An arginine on a helix of toxin FitB, from Acidithiobacillus, sits among hydrophobic and acidic residues at the site facing our antibody Fv.

Target sequence: MRYLLDTCVLSELVKKHPDPRVVTWVDERESVGFLSVLTLGDLQKGVAKLIDGDRRAMLQDWIDVDLRARFVGRILPVNEHIASAWGSIRCC

Starting design: VH: QVQLKQSGAELVRPGASVKLSCKASGYTSTNNIINWLKKRPGQGLEWIARILPDDGAAYYNENFKDKATLTAEKSSSNVYMQLSSLTSEDSAVYFCARDEFTSPRGKYLGMAVWGTGTTVTVSS VL: DIVMTQSQKFMSTSGGDRVSITCKTSQNVKKFLAWFQQKPGQSPKLLIYSASNRHTGVSDRFTGSGSGTEFIFTISYAQSEDLADYFCHQLYNENPTFGAGTKLELK

In silico complex, binder last:
């Protein structure tokens, strides 16, 4: 089963002390977890609003390099809803 | 401990094809992307392509799209690269290498785990 | 493609000296640059990632510095086991590229 990871799940994963239930859930499904370009856009908007310049730069590098490398081949150009088949944890 | 084991040296004729193998052991919970690279004397490494072994999706350097084809056999943890229509320009050492991260949510290391290389010699 | 240039094809050491190898990139790669060591008949070994971070188990004699388009790799006290080929590699984008290498030789 393939899973679309939303902005809230990804935002949780970069916290200093992320919820271990979210971490475990994502780790169990890493090879079948997908991102949309809309999710990348949402993350980009959130990072741009951060006041702390050091945290903003760190998260920008995380999006640009680490996240893209981790999800090579799993970034969808358009968000396709297979609503009953897609699982996500909403943090917002 | 992750190790990448590559198939042995190949001596092939021009116009033929060859299929190289790379077997990983000790897979982690991180993404197991396998890259293939070409090394010729006096030149830098050239990235050929990468494959996601879990679903077999492959992404190619444009310069190698007509030369290389990647496949994966998930049950055996093997990935393969077929080189077609061989010429003397294809004589090289070919490496497989796996992308690594410092931790599940950590920094991208790039290609930190390498196979020992397979020498391909194209001769008439 | 991001072109990686190592202008020094060869470097010499008499042992115990400081050796510095440069890498220039055709585009800004921020700090996303790695350094590899390769000995004859062996696979490349990752030494430095993110321009200045040593990979696990790498001696503190090896250091990296720089950002943007110019990077320096330094061996503080060159030893016989350091005789090898050294090359840079950019981690910035999805089309990986490599320098042609600098061979460290004995004088």
């Amino acid at each position: 089963m393939r899973y679309l990871l939303d902005t809230c799940v990804l935002s949780e994963l970069v916290k200093k002390h992320p919820d271990p239930r979210v971490v475990t859930w994502v780790d169990e499904r890493e090879s079948v977890g997908f991102l949309s370009v809309l999710t990348l856009g949402d993350l980009q908007k959130g990072v741009a609003k951060l006041i702390d310049g050091d945290r903003r730069a760190m998260l920008q590098d995380w999006i640009d390099v680490d996240l893209r490398a981790r999800f090579v081949g799993r970034i969808l150009p358009v968000n396709e809803h297979i609503a009953s088949a897609w699982g996500s944890i909403r943090c917002c | 401990q992750v190790q990448l084991k590559q198939s042995g040296a190949e001596l092939v004729r021009p116009g033929a094809s060859v299929k190289l193998s790379c077997k990983a052991s000790g897979y982690t919970s991180t993404n197991n992307i396998i890259n293939w690279l070409k090394k010729r004397p006096g030149q830098g490494l050239e990235w050929i392509a990468r494959i996601l072994p879990d679903d077999g999706a492959a992404y190619y350097n444009e310069n190698f799209k007509d030369k290389a084809t990647l496949t994966a056999e998930k049950s055996s943890s093997n990935v393969y690269m077929q080189l077609s229509s061989l010429t003397s320009e294809d004589s090289a050492v070919y490496f497989c290498a796996r992308d690594e991260f410092t931790s599940p949510r950590g920094k991208y290391l790039g290609m930190a785990v390498w196979g020992t290389g397979t020498t391909v010699t194209v001769s008439s | 493609d991001i072109v990686m240039t190592q202008s020094q094809k060869f470097m010499s050491t008499s042992g115990g000296d400081r050796v510095s190898i440069t890498c220039k990139t055709s585009q800004n790669v921020k700090k996303f640059l790695a350094w590899f060591q390769q000995k004859p008949g062996q696979s490349p070994k990752l030494l430095i990632y993110s321009a200045s971070n040593r990979h696990t188990g790498v001696s503190d004699r090896f250091t990296g510095s720089g950002s943007g388009t110019e990077f320096i790799f330094t061996i503080s006290y060159a030893q016989s086991e350091d005789l090898a080929d050294y090359f840079c590699h950019q981690l910035y984008n999805e089309n990986p590229t490599f320098g042609a290498g600098t061979k460290l030789e004995l004088k």

That arginine is target R70; numbering runs sequentially along each chain. Every structure and binding outcome here is computed rather than measured.

## Round 1

Problem: Is predicted binding lost with heavy-chain G106Y?

Solution: No, it improves, and the substitution is kept. In this CDR-H3 position, glycine only grazes target D66 and R70, whereas tyrosine rests against L13, R70 and F71. The ring probably fills a hydrophobic hollow, although the pose also shifts and neighbouring contacts rearrange.

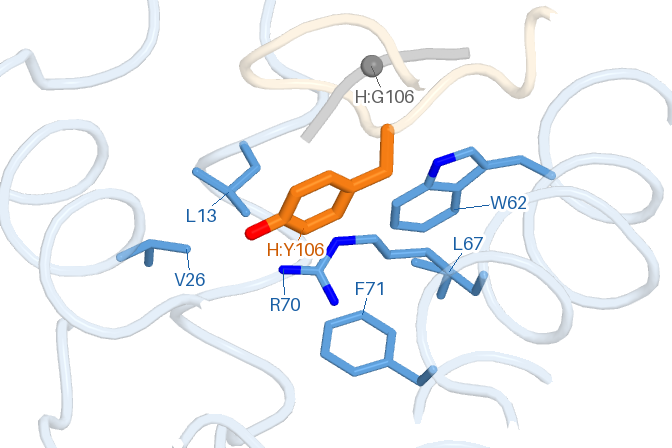
Heavy-chain G106Y (old residue gray, new orange) near target L13, R70 and F71 (blue). Only one of the repeated predictions is pictured each time, with dashes for its possible hydrogen bonds; some don't hold up in repeat predictions, and the text doesn't count them.

## Round 2

Problem: Is heavy-chain F101E with light-chain Y92I a predicted upgrade or downgrade?

Solution: A large downgrade from the best design so far. Heavy-chain F101 covers target A69 and R70, and light-chain Y92 covers target V65. The variant cannot be placed reliably; losing both rings may be why.

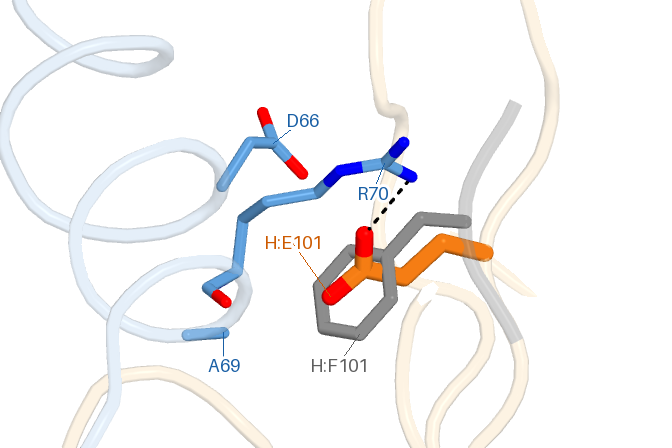
Heavy-chain F101E near target D66, A69 and R70.

## Round 3

Problem: Does heavy-chain N31H with light-chain K31R retain, exceed or fall short of the predicted binding of the best design so far?

Solution: It exceeds it, and both substitutions carry forward. In CDR-H1, asparagine touches target E30; histidine instead lies against target R70 and hydrogen-bonds to its backbone, its side chain and R74. Light-chain position 31 has no steady contact either way, so histidine is the likelier contributor, though neither is tested alone.

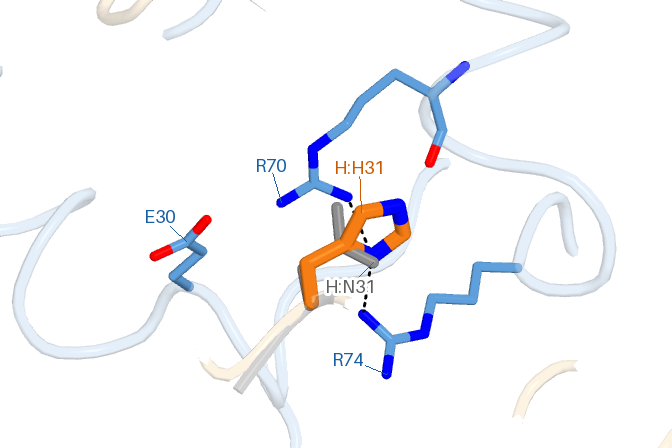
Heavy-chain N31H near target E30, R70 and R74.

## Round 4

Problem: With heavy-chain L52Y, Y59R, P104R and R105H, would you expect a stronger or weaker binder?

Solution: Far weaker, by prediction. Heavy-chain L52 and Y59 originally meet target V72, the proline meets target V23, and the arginine hydrogen-bonds to target K15, K16 and W62. No dependable pose emerges afterwards, so the damage cannot be apportioned.

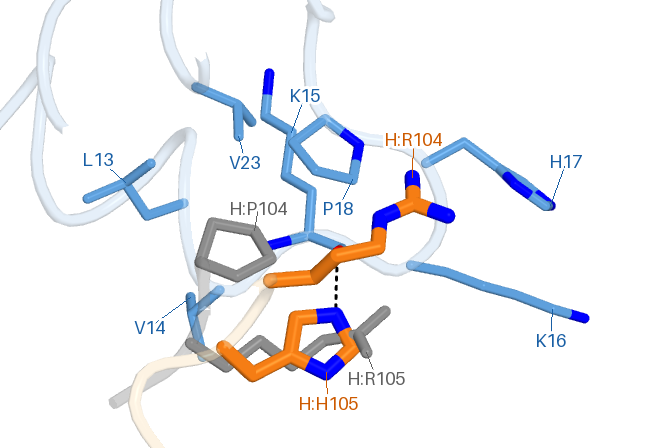
Heavy-chain R105H and P104R near target K15, K16, P18 and V23.

## Round 5

Problem: How does heavy-chain F101Y alter predicted recognition of the target?

Solution: Recognition worsens sharply. Tyrosine keeps the contacts with target A69 and R70 and adds a hydrogen bond to the A69 backbone, but CDR-H1 loses packing against target S31 and R70. Accommodating the hydroxyl may disturb that neighbouring loop.

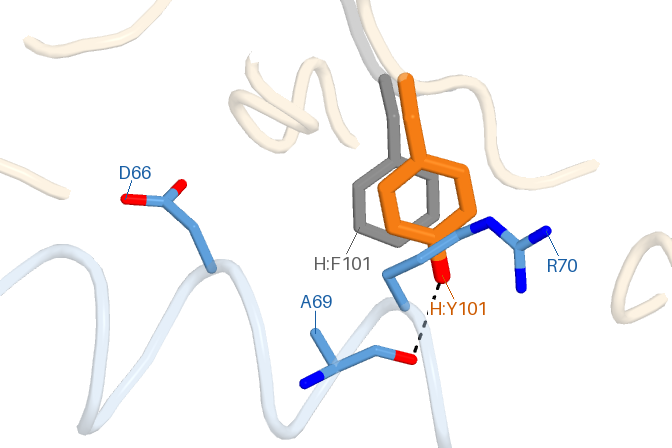
Heavy-chain F101Y near target D66, A69 and R70.

## Round 6

Problem: Is predicted binding lost with heavy-chain D54Y and Y106F?

Solution: No, it is roughly preserved, and the best design so far stands. Phenylalanine keeps tyrosine's contacts with target L13, R70 and F71, though not L67, suggesting that the hydroxyl is dispensable. Heavy-chain D54Y trades a salt bridge to target R74 for contact with target V32, so opposing effects could also be cancelling.

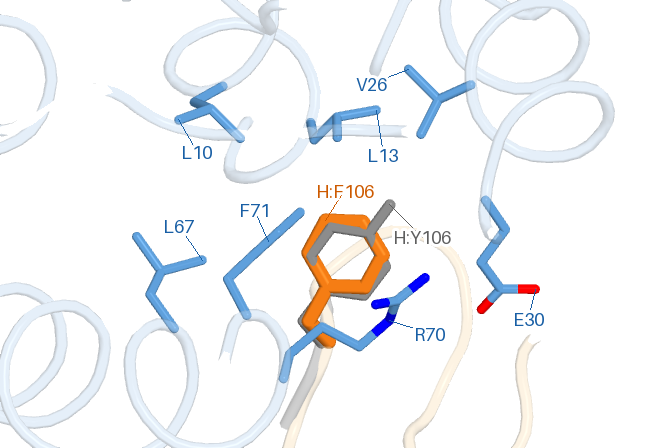
Heavy-chain Y106F near target L13, L67, R70 and F71.

## Round 7

Problem: Is heavy-chain Y106G a predicted upgrade or downgrade?

Solution: A large downgrade. Glycine gives up the ring's contacts with target L13, L67, R70 and F71. The pose shifts, gaining a salt bridge to target D64 but losing contacts with R74, V23 and W62. The ring appears to anchor the wider interface.

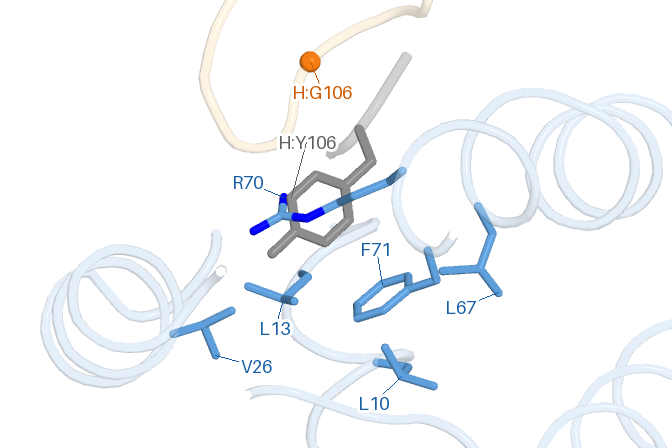
Heavy-chain Y106G near target L13, L67, R70 and F71.

## Round 8

Problem: Does light-chain K30Y retain, exceed or fall short of the current predicted binding?

Solution: It falls short. This CDR-L1 lysine forms a salt bridge with target D61, which tyrosine hardly reaches. A positive charge seems to suit this acidic edge.

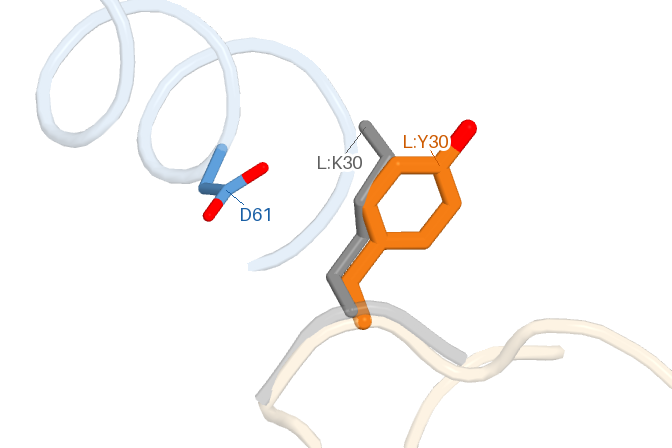
Light-chain K30Y near target D61.

## Round 9

Problem: With heavy-chain P104V, would you expect a stronger or weaker binder?

Solution: The prediction is much weaker. Proline sits against target V23, while valine meets P18 instead. Both are small and nonpolar, but proline also restricts the backbone, which may hold CDR-H3 in shape.

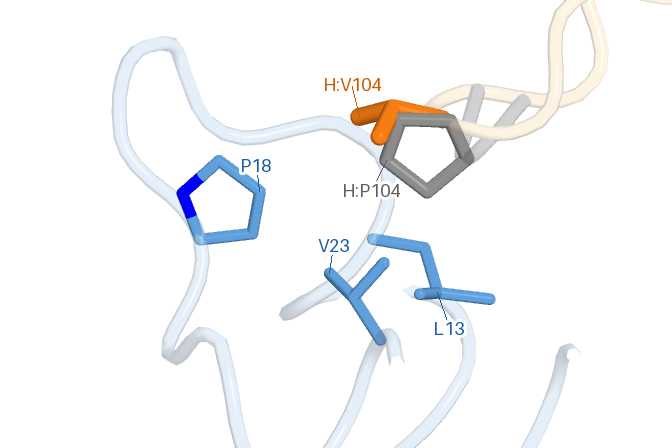
Heavy-chain P104V near target L13, P18 and V23.

## Round 10

Problem: How do heavy-chain P53T, D99W and Y108F with light-chain K30R alter predicted recognition?

Solution: Recognition improves, and all four carry forward. Tryptophan reaches target A69, where aspartate has no steady contact. The light-chain arginine forms salt bridges with target D61 and D64; lysine pairs only with D61. Heavy-chain F108 preserves the contacts with target D66 and A69, and heavy-chain position 53 stays off the interface. Added nonpolar contact and charge pairing plausibly outweigh some lost CDR-H1 packing, but no single substitution can take the credit.

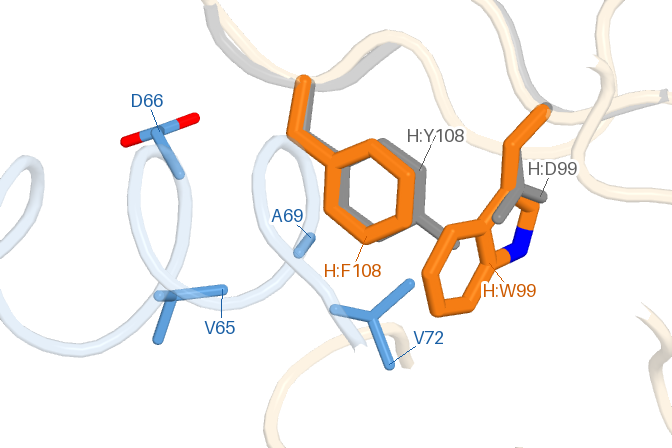
Heavy-chain Y108F and D99W near target V65, D66, A69 and V72.

## Round 11

Problem: Is predicted binding lost with heavy-chain F101W?

Solution: Yes, it declines. Both rings lie against target A69 and R70, so the contacts do not explain the difference. The larger ring may fit less comfortably.

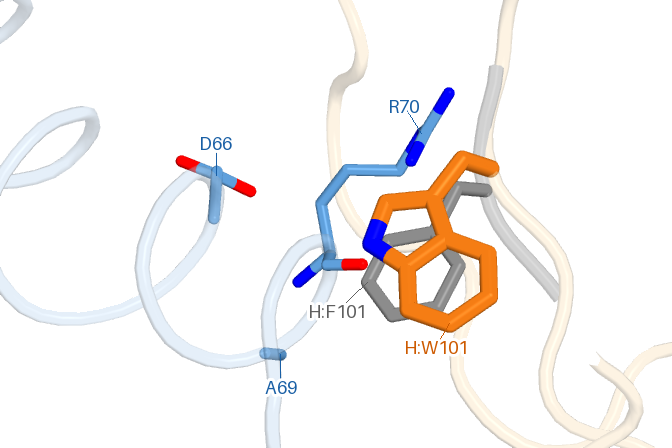
Heavy-chain F101W near target D66, A69 and R70.

## Round 12

Problem: Is heavy-chain F101M with light-chain Y92R a predicted upgrade or downgrade?

Solution: A large downgrade. Methionine keeps target R70 but exchanges A69 for D66, and the new arginine only brushes target V65, which tyrosine covers. Despite new contacts elsewhere, packing against target F71 and R74 is lost. Flexible side chains may be poor replacements for these flat rings.

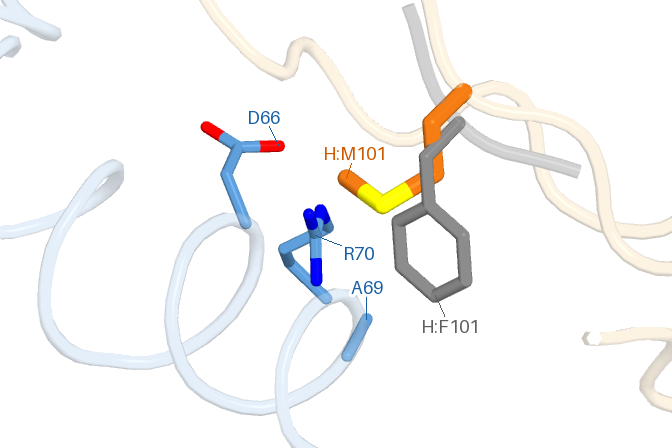
Heavy-chain F101M near target D66, A69 and R70.

## Round 13

Problem: Does heavy-chain I33L with Y106G retain, exceed or fall short of the current predicted binding?

Solution: It falls short. Leucine touches target V72 as isoleucine does, but glycine abandons tyrosine's contacts with target L13, R70 and F71, and neighbouring loop contacts rearrange. Round 7 points to the missing ring as the likely cause.

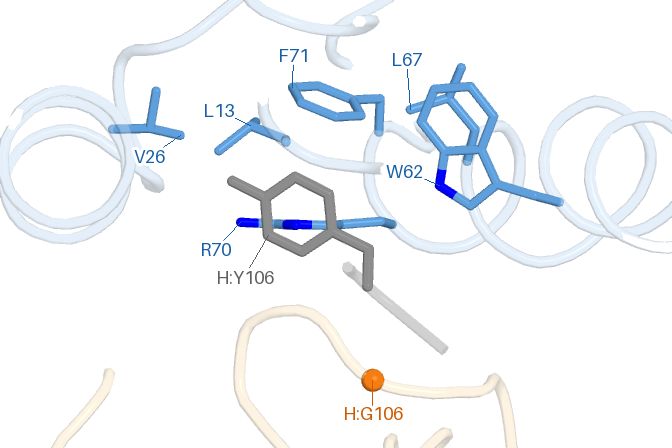
Heavy-chain Y106G near target L13, R70 and F71.

## Round 14

Problem: With heavy-chain P104Y, would you expect a stronger or weaker binder?

Solution: Weaker, as modelled. Proline now touches both target P18 and V23, while tyrosine keeps only P18. As with valine, the cost may lie in losing V23, loop rigidity or both.

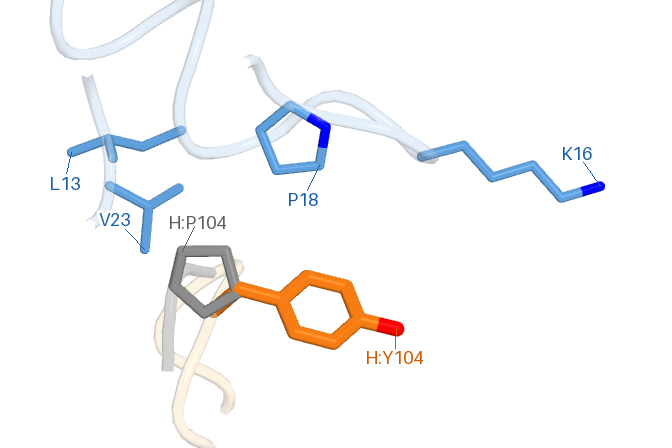
Heavy-chain P104Y near target P18 and V23.

## Round 15

Problem: How do heavy-chain H31N, Y106G and F108Y with light-chain R30K alter predicted recognition?

Solution: Recognition worsens greatly. Asparagine loses histidine's contacts with target S31 and R74. Glycine offers only a backbone hydrogen bond to target R70 in place of the ring's packing, and lysine loses the salt bridges to target D61 and D64. Heavy-chain Y108 still holds target D66 and A69, but the pose shifts. Several losses probably add up.

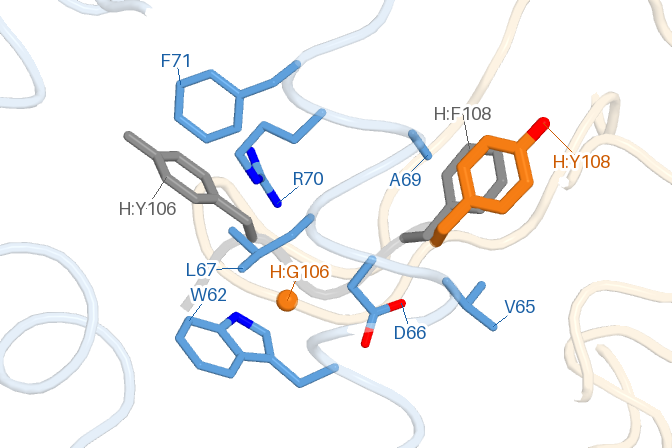
Heavy-chain Y106G and F108Y near target D66, A69, R70 and F71.

## Round 16

Problem: Is predicted binding lost with light-chain F32W and Y92W?

Solution: Yes, it declines. Light-chain W32 keeps target D61 and V65 and adds D66, while light-chain W92 still meets target V65. The contacts leave this result unexplained, though extra bulk may strain the fit.

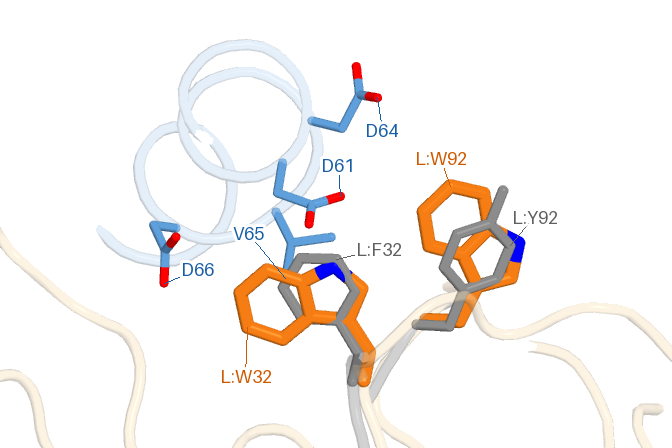
Light-chain F32W and Y92W near target D61, V65 and D66.

## Round 17

Problem: Is heavy-chain F101P with S103T a predicted upgrade or downgrade?

Solution: A large downgrade. Beforehand, phenylalanine covers target A69 and R70, and serine hydrogen-bonds to target D27. The variant has no trustworthy pose. Proline removes the aromatic ring and may distort the loop, but threonine could contribute too.

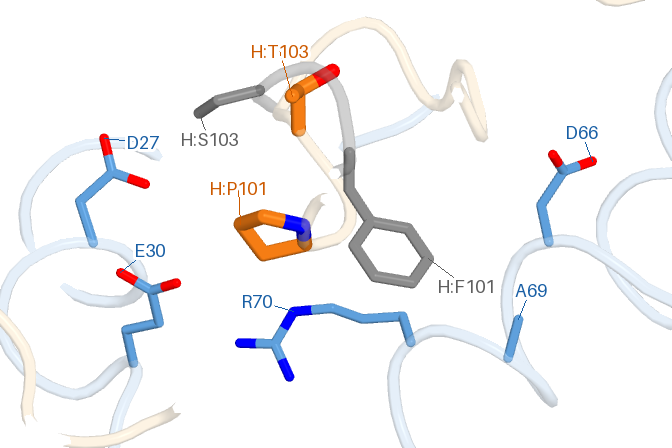
Heavy-chain F101P and S103T, overlaid on the earlier pose, near target D27, A69 and R70.

## What this target wants

The best design overall comes from round 10 and is predicted to bind far better than the start, with a confidently modelled interface. It carries heavy-chain N31H, P53T, D99W, G106Y and Y108F, plus light-chain K30R and K31R.

Final design: VH: QVQLKQSGAELVRPGASVKLSCKASGYTSTHNIINWLKKRPGQGLEWIARILTDDGAAYYNENFKDKATLTAEKSSSNVYMQLSSLTSEDSAVYFCARWEFTSPRYKFLGMAVWGTGTTVTVSS VL: DIVMTQSQKFMSTSGGDRVSITCKTSQNVRRFLAWFQQKPGQSPKLLIYSASNRHTGVSDRFTGSGSGTEFIFTISYAQSEDLADYFCHQLYNENPTFGAGTKLELK

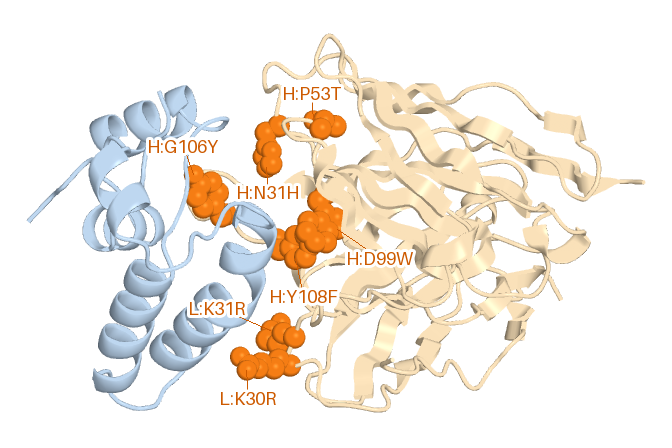
The final complex, with the target pale blue, the binder pale orange and substituted side chains as orange spheres.

The predictions favor an interface built around heavy-chain CDR-H3: tyrosine, or perhaps phenylalanine, at 106 against target L13, R70 and F71; phenylalanine at 101 over target A69 and R70; and proline at 104 beside target P18 and V23.

On the light chain, they favor a positive charge at 30 facing target D61 and D64, with F32 and Y92 covering target V65. Heavy-chain H31, W99 and F108 fit too, though each arrives alongside other substitutions. Heavy-chain I33 and L52 supply nonpolar contact with target V72.

They argue against glycine at heavy-chain 106, replacing heavy-chain F101 or P104, removing the charge at light-chain 30, and enlarging both light-chain rings together. A bigger side chain or an extra hydrogen bond does not by itself improve predicted binding.